# Reading a nanobody interface on an archaeal eL8/eL30/eS12/Gadd45 domain, one mutation at a time

This site poses a mixed chemical problem. Valines, leucines and an isoleucine offer greasy surface, but lysines and acidic residues stand among them, so a binder meets nonpolar patches and charges of both signs within a small area. The target is a ribosomal protein eL8/eL30/eS12/Gadd45 domain-containing protein from Archaea, a family known for binding RNA. The binder is a nanobody, numbered sequentially along the chain shown. Every structure here, and every verdict on binding, was computed from modeled complexes; nothing was measured.

Target sequence: MEAKTETVAKIKKLIEDEKIVLGTNVTLKELKKGNLSKVYLSSNVPASVKEDIEHYAKIADVEVVVTQLTNEDFGVICKKSFLISVSGQKK

Starting nanobody: QVQLVESGGGLVQAGASLRLSCAASGSISDDPYSAFGWYRQAPGKQRELVAAILAGNDDTNYADSVKGRFTISRDRAKNMVYLQMNSLKPEDTAVYYCNFRSFATLERINSWGQGTQVTVSS

Predicted complex (target, then binder):
């Protein structure tokens, strides 16, 4: 499946354009504010986190994409030493 | 291709120190989309991240269970990655793996070493 390569390219572009928020708490905050157009989840996101994100994304009419990238992959792609399970694309 | 070879493991008593080494060779890059990591896997448990260091800026991260006791570092001239493990506890017993992952190109690199055993007796 080609989705992993396209997802990596999309996330790198968002980072370069400063159109991404990183982390569960920040993403939930921005999602509740209506500031996001899409949410990306790692393949190994905790179930409770996924449920929270999906709940608020449904209210906000925001697409949630569960990627093939682990939270380790997301950290490296986002140039962070820490693990990232949730990220959000800014409007 | 990236090759990683760990060394420095062994049997030690609780409270002792060990330094693990990872010799890296091949297509290693210091670009900002690359990182080295030390992982460990105890019997019957999932492999877990212990420490990571970004190749581009040397920013580090540690698992909560090892903060203040373990330090990850690099010798860029020798392409070595180290894990200094102080105040070892029996729960640190595991096979320790060196990892390199990179997204510098569109193709993912995710390379693992064969592992080195660390056993900490009480």
């Amino acid at each position: 499946m080609e989705a992993k390569t396209e997802t990596v390219a999309k996330i790198k572009k968002l980072i370069e354009d400063e159109k991404i928020v990183l982390g569960t708490n920040v993403t939930l905050k921005e999602l509740k504010k209506g500031n996001l157009s899409k949410v990306y989840l790692s393949s190994n996101v905790p179930a409770s986190v996924k449920e929270d994100i999906e709940h608020y994304a449904k209210i906000a009419d925001v697409e949630v994409v569960v990627t093939q990238l682990t939270n380790e992959d997301f950290g490296v792609i986002c140039k962070k030493s820490f693990l990232i399970s949730v990220s959000g694309q800014k409007k | 291709q990236v090759q990683l070879v760990e060394s420095g493991g062994g049997l030690v008593q609780a409270g002792a120190s060990l330094r693990l080494s990872c010799a890296a060779s091949g297509s290693i890059s210091d670009d900002p989309y690359s990182a080295f990591g030390w992982y460990r896997q105890a019997p019957g448990k999932q492999r877990e991240l212990v420490a990571a260091i970004l190749a581009g800026n040397d920013d580090t991260n540690y698992a909560d269970s090892v903060k203040g006791r373990f330090t990850i570092s690099r010798d860029r001239a020798k392409n070595m990655v180290y894990l200094q493990m102080n105040s070892l506890k029996p729960e640190d017993t595991a096979v320790y793996y060196c990892n390199f992952r990179s997204f510098a190109t569109l193709e993912r690199i995710n390379s693992w070493g064969q592992g080195t055993q660390v056993t900490v007796s009480s």

In the starting model, the binder's CDR3 did much of the work. Arg101 formed a salt bridge with target Asp73 and lay against Glu72 and Val76, while Phe103 covered Val8, Asp73, Val76 and Ile77. Arg108 also paired with Asp73, though it sat near the like charge of Lys4. From CDR1, Tyr33 covered Lys12, Ile77 and Lys79. In CDR2, Leu54 rested on Lys79, Lys80 and Ser81, with Asp59, Thr60 and Asn61 close to the same loop. This was the first template.

## Leu106→Phe

In simulations of the complex with the target, the Leu106→Phe variant was predicted to bind about as favorably as the template, which stayed as it was. Leu106, in the binder's CDR3, had only grazed target Thr5, and Phe106 found no steady contact at all. Elsewhere, binder Arg101 added a salt bridge to Glu72. A larger nonpolar side chain probably gains little where it has no surface to cover.

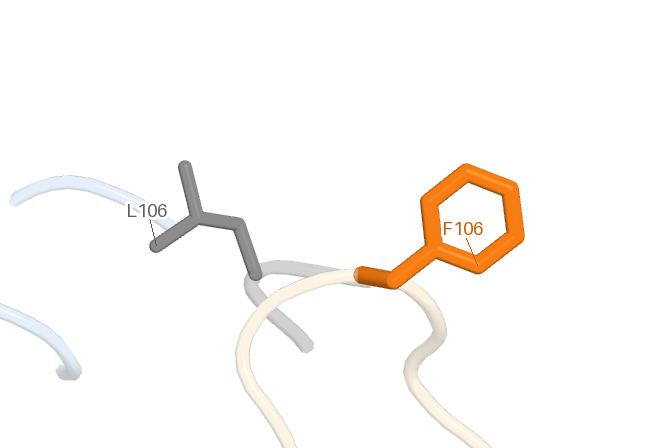
Close-up of Leu106→Phe, with the old binder laid onto the new pose, the old side chain gray, the new one orange and the target blue; no target residue is close enough to be drawn. Each close-up shows one of several predicted models, with close polar atoms joined by dashes; the text counts only contacts that most of the models share.

## Ala35→Gly

Should the binder carry Ala35→Gly, its affinity for the target was predicted to hold roughly steady, so the template did not change. Ala35, in CDR1, had rested against target Val76; Gly35 kept only a marginal touch. The Arg101 salt bridge to Glu72 appeared here too. Alanine's single methyl group likely contributed little to begin with.

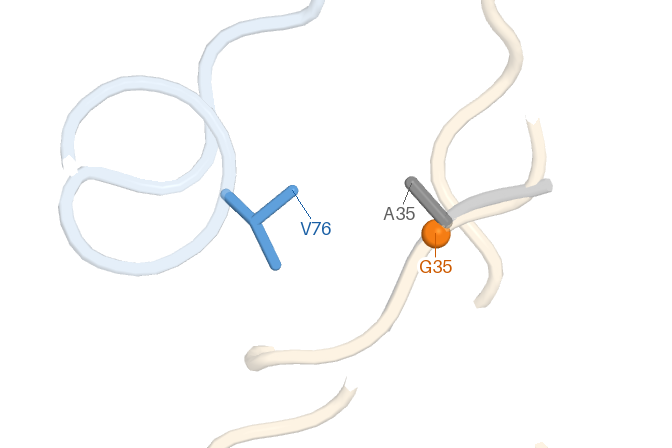
Close-up of Ala35→Gly beside target Val76.

## Leu54→Phe

The predicted affinity of the Leu54→Phe variant, set against the template, came out behind, and the mutation was dropped. In CDR2, Leu54 had covered target Lys79, Lys80 and Ser81. Phe54 kept the two lysines but lost Ser81. Nearby, binder Leu49 lost Leu83, Thr60 lost its backbone hydrogen bond to Ser81, and Asn61 lost Phe82. The bulkier ring may simply have fitted this loop less well. Arg101 again gained its bridge to Glu72, which did not rescue the variant.

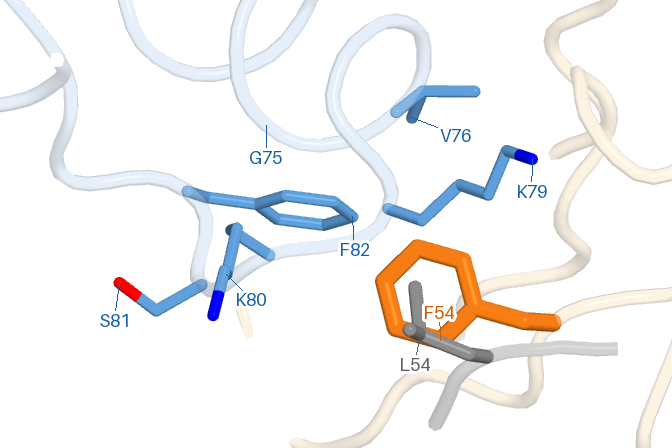
Close-up of Leu54→Phe near target Lys79, Lys80, Ser81 and Phe82.

## Leu54→Glu

In simulations of the complex with the target, the Leu54→Glu variant was predicted to bind far less favorably than the template, which was kept. On paper, an acid facing target Lys79 and Lys80 looks attractive. The model, however, did not settle on a placement firm enough for Glu54's contacts to be read, so they cannot explain the size of the loss. It may be that the charge did not make up for leucine's nonpolar cover.

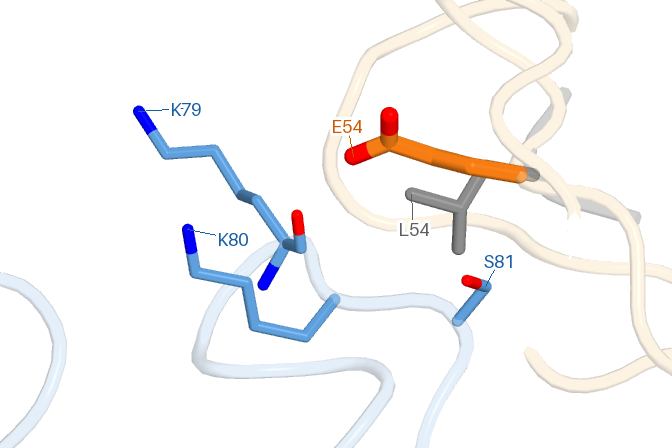
Close-up of Leu54→Glu near target Lys79, Lys80 and Ser81.

## Arg101→Tyr

Should the binder carry Arg101→Tyr, its affinity for the target was predicted to fall sharply, and the template stood. Arg101, in CDR3, had bridged to target Asp73 while lying against Glu72 and Val76. Once more the modeled pose was too uncertain to show what replaced those contacts. The likeliest cost is the positive charge, since tyrosine is neutral and this part of the target is acidic.

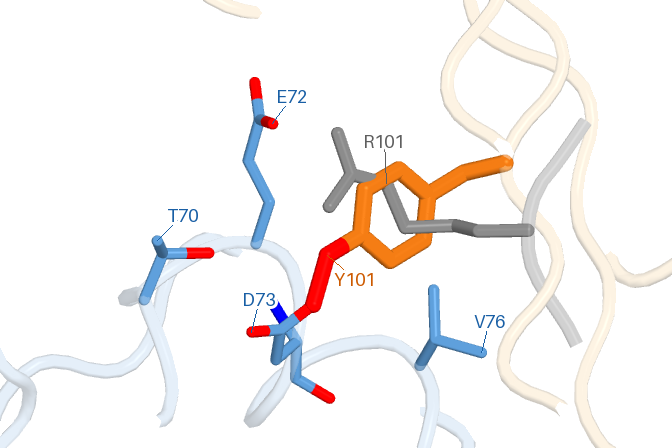
Close-up of Arg101→Tyr near target Glu72, Asp73 and Val76.

## Pro32→Val/Leu106→Asp

The predicted affinity of the Pro32→Val/Leu106→Asp variant, set against the template, came out ahead, and the pair became the new template. In CDR1, Val32 lay against target Lys79 just as Pro32 had. In CDR3 the change was larger: Leu106 had barely met Thr5, whereas Asp106 reached Val8, Ala9 and Lys12 and formed a salt bridge with Lys12. Arg101 also came to rest on Asp73, and Phe103 on Leu69. The new opposite-charge pair is a plausible source of the gain, but the two mutations arrived together and this step could not separate them.

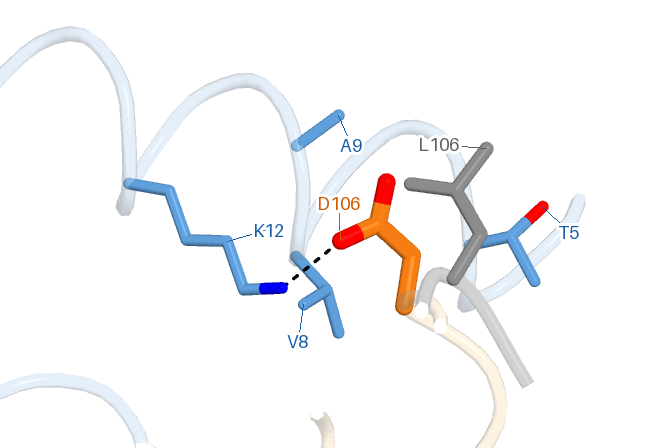
Close-up of Leu106→Asp near target Thr5, Val8, Ala9 and Lys12.

## Arg108→Tyr

In simulations of the complex with the target, the Arg108→Tyr variant was predicted to bind about as favorably as the template, which was retained. Arg108, in CDR3, had a salt bridge with target Asp73 but sat near like-charged Lys4. Tyr108 gave up the bridge and lay against Lys4, Thr5 and Val8 instead. Binder Ala35 gained Val76, while Arg101 lost its packing on Asp73, Phe103 lost Leu69 and Asp106 lost Val8. Relief from the lysine's repulsion and new aromatic contact may have offset the lost charge pair.

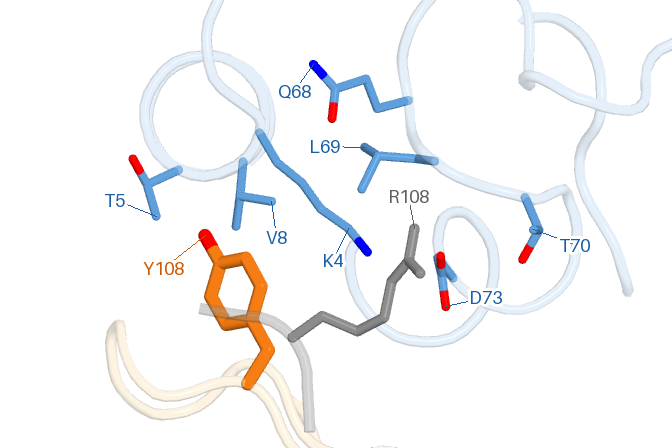
Close-up of Arg108→Tyr near target Lys4, Thr5, Val8 and Asp73.

## Val32→Gln

Should the binder carry Val32→Gln, its affinity for the target was predicted to stay about level, and valine remained in the template. Gln32 kept the CDR1 contact with target Lys79 and added a hydrogen bond to it. That bond brought no clear predicted benefit, perhaps because a lysine can make similar bonds with water.

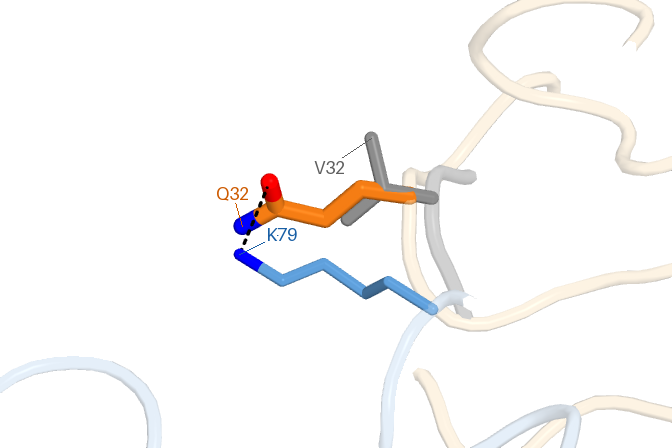
Close-up of Val32→Gln beside target Lys79.

## Ala52→Val

The predicted affinity of the Ala52→Val variant, set against the template, came out ahead, and valine was carried forward. In CDR2, Ala52 had only skimmed target Ser81; the larger Val52 rested firmly against it. Binder Ala35 gained Val76, and Asn61 lost Phe82. A modest increase in nonpolar bulk seems to have filled space that alanine left open.

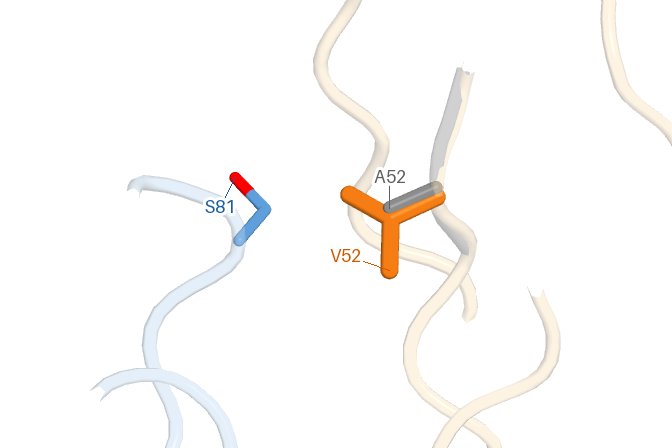
Close-up of Ala52→Val beside target Ser81.

## Arg101→Tyr on the updated template

In simulations of the complex with the target, the Arg101→Tyr variant was predicted to bind far less favorably than the template, which was left alone. This time the contacts could be read. The template's Arg101 bridged to both target Glu72 and Asp73; Tyr101 still touched Glu72 and Val76 and made a hydrogen bond to Asp73, but both salt bridges were gone. The whole pose shifted: Val32 lost Lys79, and Tyr33 exchanged Lys12 and Ile77 for Val8. New hydrogen bonds, from Asn61 to the backbone of Lys79 and from Phe103's backbone to Lys4, did not compensate. Loss of the positive charge again fits the result.

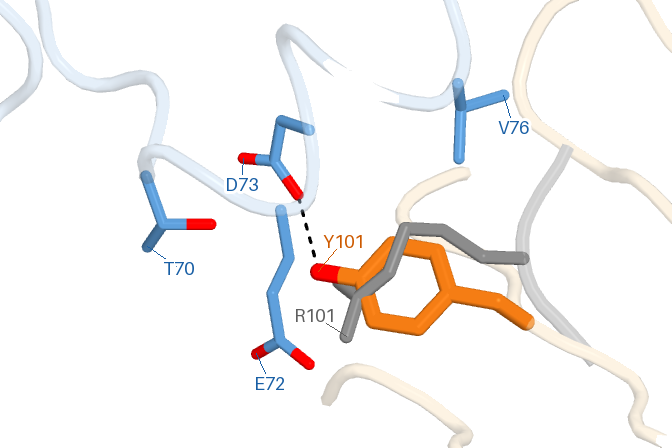
Close-up of Arg101→Tyr on the updated template, near target Glu72, Asp73 and Val76.

## Tyr33→Met

Should the binder carry Tyr33→Met, its affinity for the target was predicted to fall, so tyrosine stayed. Met33, in CDR1, held on to target Lys12 and Lys79 but lost Ile77. In CDR3, Arg101 lost its packing on Glu72, Phe103 lost Leu69, and Asp106 lost Val8. Methionine is nonpolar too, so the aromatic ring itself may be what suits this spot.

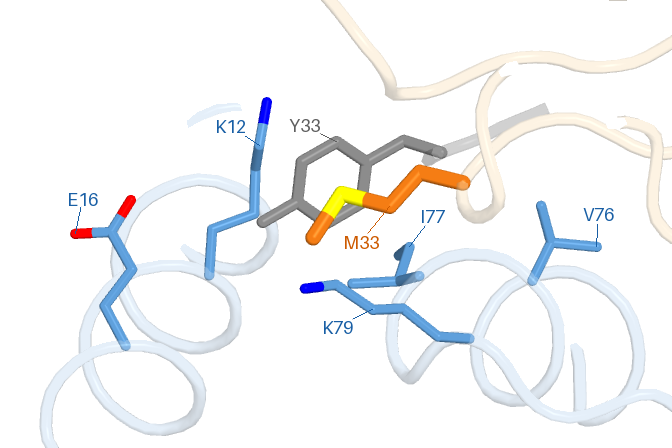
Close-up of Tyr33→Met near target Lys12, Ile77 and Lys79.

## Asp106→Val

The predicted affinity of the Asp106→Val variant, set against the template, came out behind, and aspartate was kept. Val106 lost the salt bridge with target Lys12 and the contacts with Val8 and Ala9, leaving a faint touch on Thr5. Arg101 also lost its packing on Glu72, Phe103 lost Leu69, and Arg108 lost its packing on Asp73. A neutral side chain cannot answer the lysine's charge, which probably accounts for part of the drop.

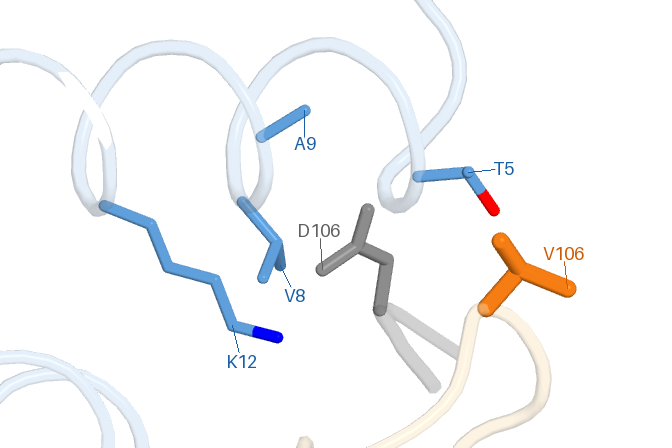
Close-up of Asp106→Val near target Thr5, Val8, Ala9 and Lys12.

## Asp59→Lys

In simulations of the complex with the target, the Asp59→Lys variant was predicted to bind less favorably than the template, which carried on unchanged. Asp59, in CDR2, had made a hydrogen bond to target Ser81; Lys59 scarcely reached it. The CDR3 contacts of Arg101 with Glu72, Phe103 with Leu69 and Asp106 with Val8 were lost as well. Another positive charge near a loop that already holds Lys79 and Lys80 was probably unwelcome.

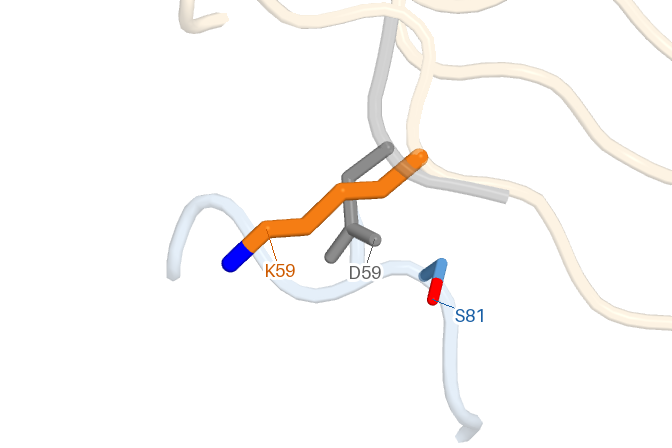
Close-up of Asp59→Lys beside target Ser81.

## Ile109→Tyr

Should the binder carry Ile109→Tyr, its affinity for the target was predicted to rise, and tyrosine entered the template. Yet neither Ile109 nor Tyr109, late in CDR3, made steady contact with the target. Nearby, Arg108 gained a hydrogen bond to the backbone of target Gln68, while Asp59 lost its bond to Ser81. Any benefit must therefore be indirect, and the contacts do not settle how it arose.

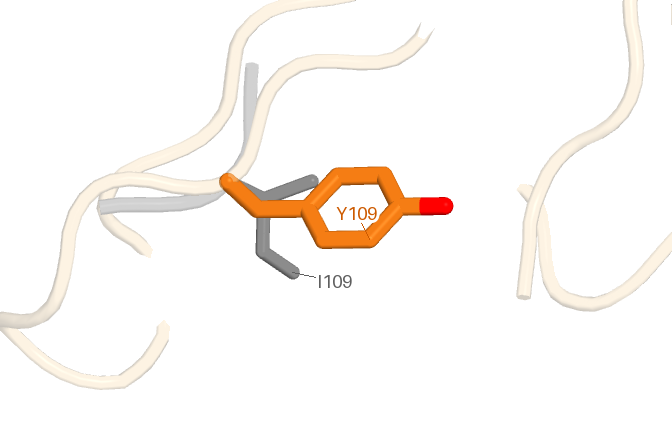
Close-up of Ile109→Tyr, where no target residue is close enough to be drawn.

## Tyr33→Gln/Arg108→Asn

The predicted affinity of the Tyr33→Gln/Arg108→Asn variant, set against the template, came out behind, and neither mutation was kept. Gln33 gained a hydrogen bond to the backbone of target Ile77 and still touched Ile77 and Lys79, but lost Lys12. Asn108 lost the salt bridge with Asp73 and the bond to Gln68, merely brushing Lys4, Thr5 and Val8. Phe103 also lost Leu69, and Asp106 lost Val8 and Ala9. Losing an aromatic ring and a charge could each have hurt; the pair does not show which mattered more.

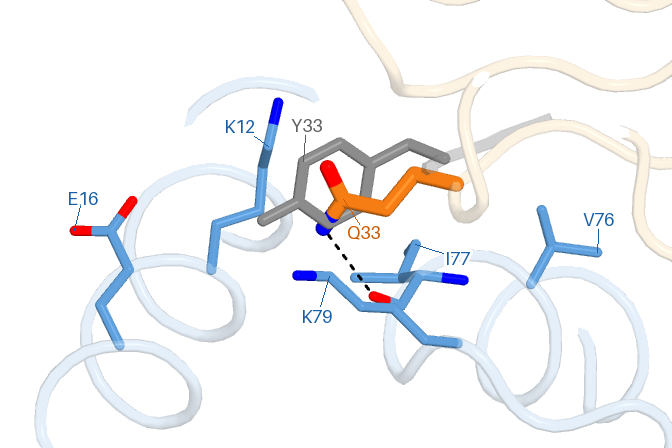
Close-up of Tyr33→Gln near target Lys12, Val76, Ile77 and Lys79.

## Asn61→Glu/Phe103→Tyr

In simulations of the complex with the target, the Asn61→Glu/Phe103→Tyr variant was predicted to bind far less favorably than the template, which stood. In CDR2, Glu61 still touched target Ser81 but lost asparagine's hydrogen bond to its backbone. In CDR3, Tyr103 kept most of phenylalanine's contacts and the backbone hydrogen bond to Lys12, and added a bond to Asp73, but lost Val76. Ala35 lost Val76 too, and Arg108 lost its bond to Gln68. A polar hydroxyl on a largely nonpolar contact may be costly, though the blame cannot be divided between the two mutations.

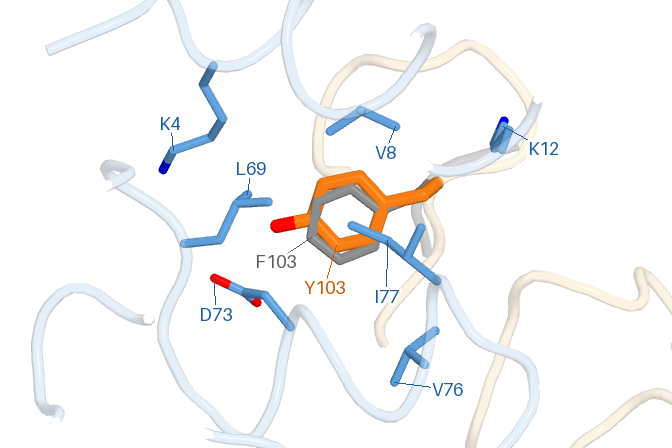
Close-up of Phe103→Tyr near target Val8, Lys12, Asp73, Val76 and Ile77.

## The best design

The best design carried Pro32→Val, Ala52→Val, Leu106→Asp and Ile109→Tyr, and its predicted affinity was far better than that of the starting nanobody.

Final nanobody: QVQLVESGGGLVQAGASLRLSCAASGSISDDVYSAFGWYRQAPGKQRELVAVILAGNDDTNYADSVKGRFTISRDRAKNMVYLQMNSLKPEDTAVYYCNFRSFATDERYNSWGQGTQVTVSS

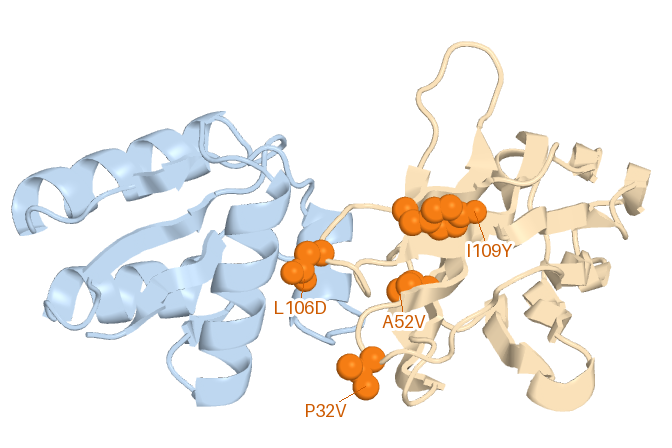
The whole final complex, with the target pale blue, the binder pale orange and the side chains that differ from the start shown as orange spheres.

## What this target wants from a binder

The predictions favor a binder that matches charges at a few points and covers the nonpolar surface between them. The clearest demand is a positive side chain at binder position 101, facing target Glu72 and Asp73: tyrosine was predicted to be far worse there on two templates, even when it could make a hydrogen bond. Position 106 favors an acid that can pair with Lys12, since valine was predicted to lose ground there.

Position 33 favors an aromatic residue over Lys12, Ile77 and Lys79. Phenylalanine at 103 covers the nonpolar center and looks worth keeping, although its only test was shared with a change at 61. In CDR2, leucine at 54 was predicted to outdo both a larger ring and an acid, and valine at 52 to improve on alanine.

Other positions look more forgiving. Valine and glutamine were predicted to do equally well at 32, as were alanine and glycine at 35. Position 108 accepted tyrosine in place of arginine in the models, while asparagine there was tried only alongside a change at 33. Tyrosine at 109 was predicted to help, for reasons the contacts leave open.

The predictions advise against lysine at 59, near the target's own lysines, and against trading a good nonpolar or charged contact for one new hydrogen bond.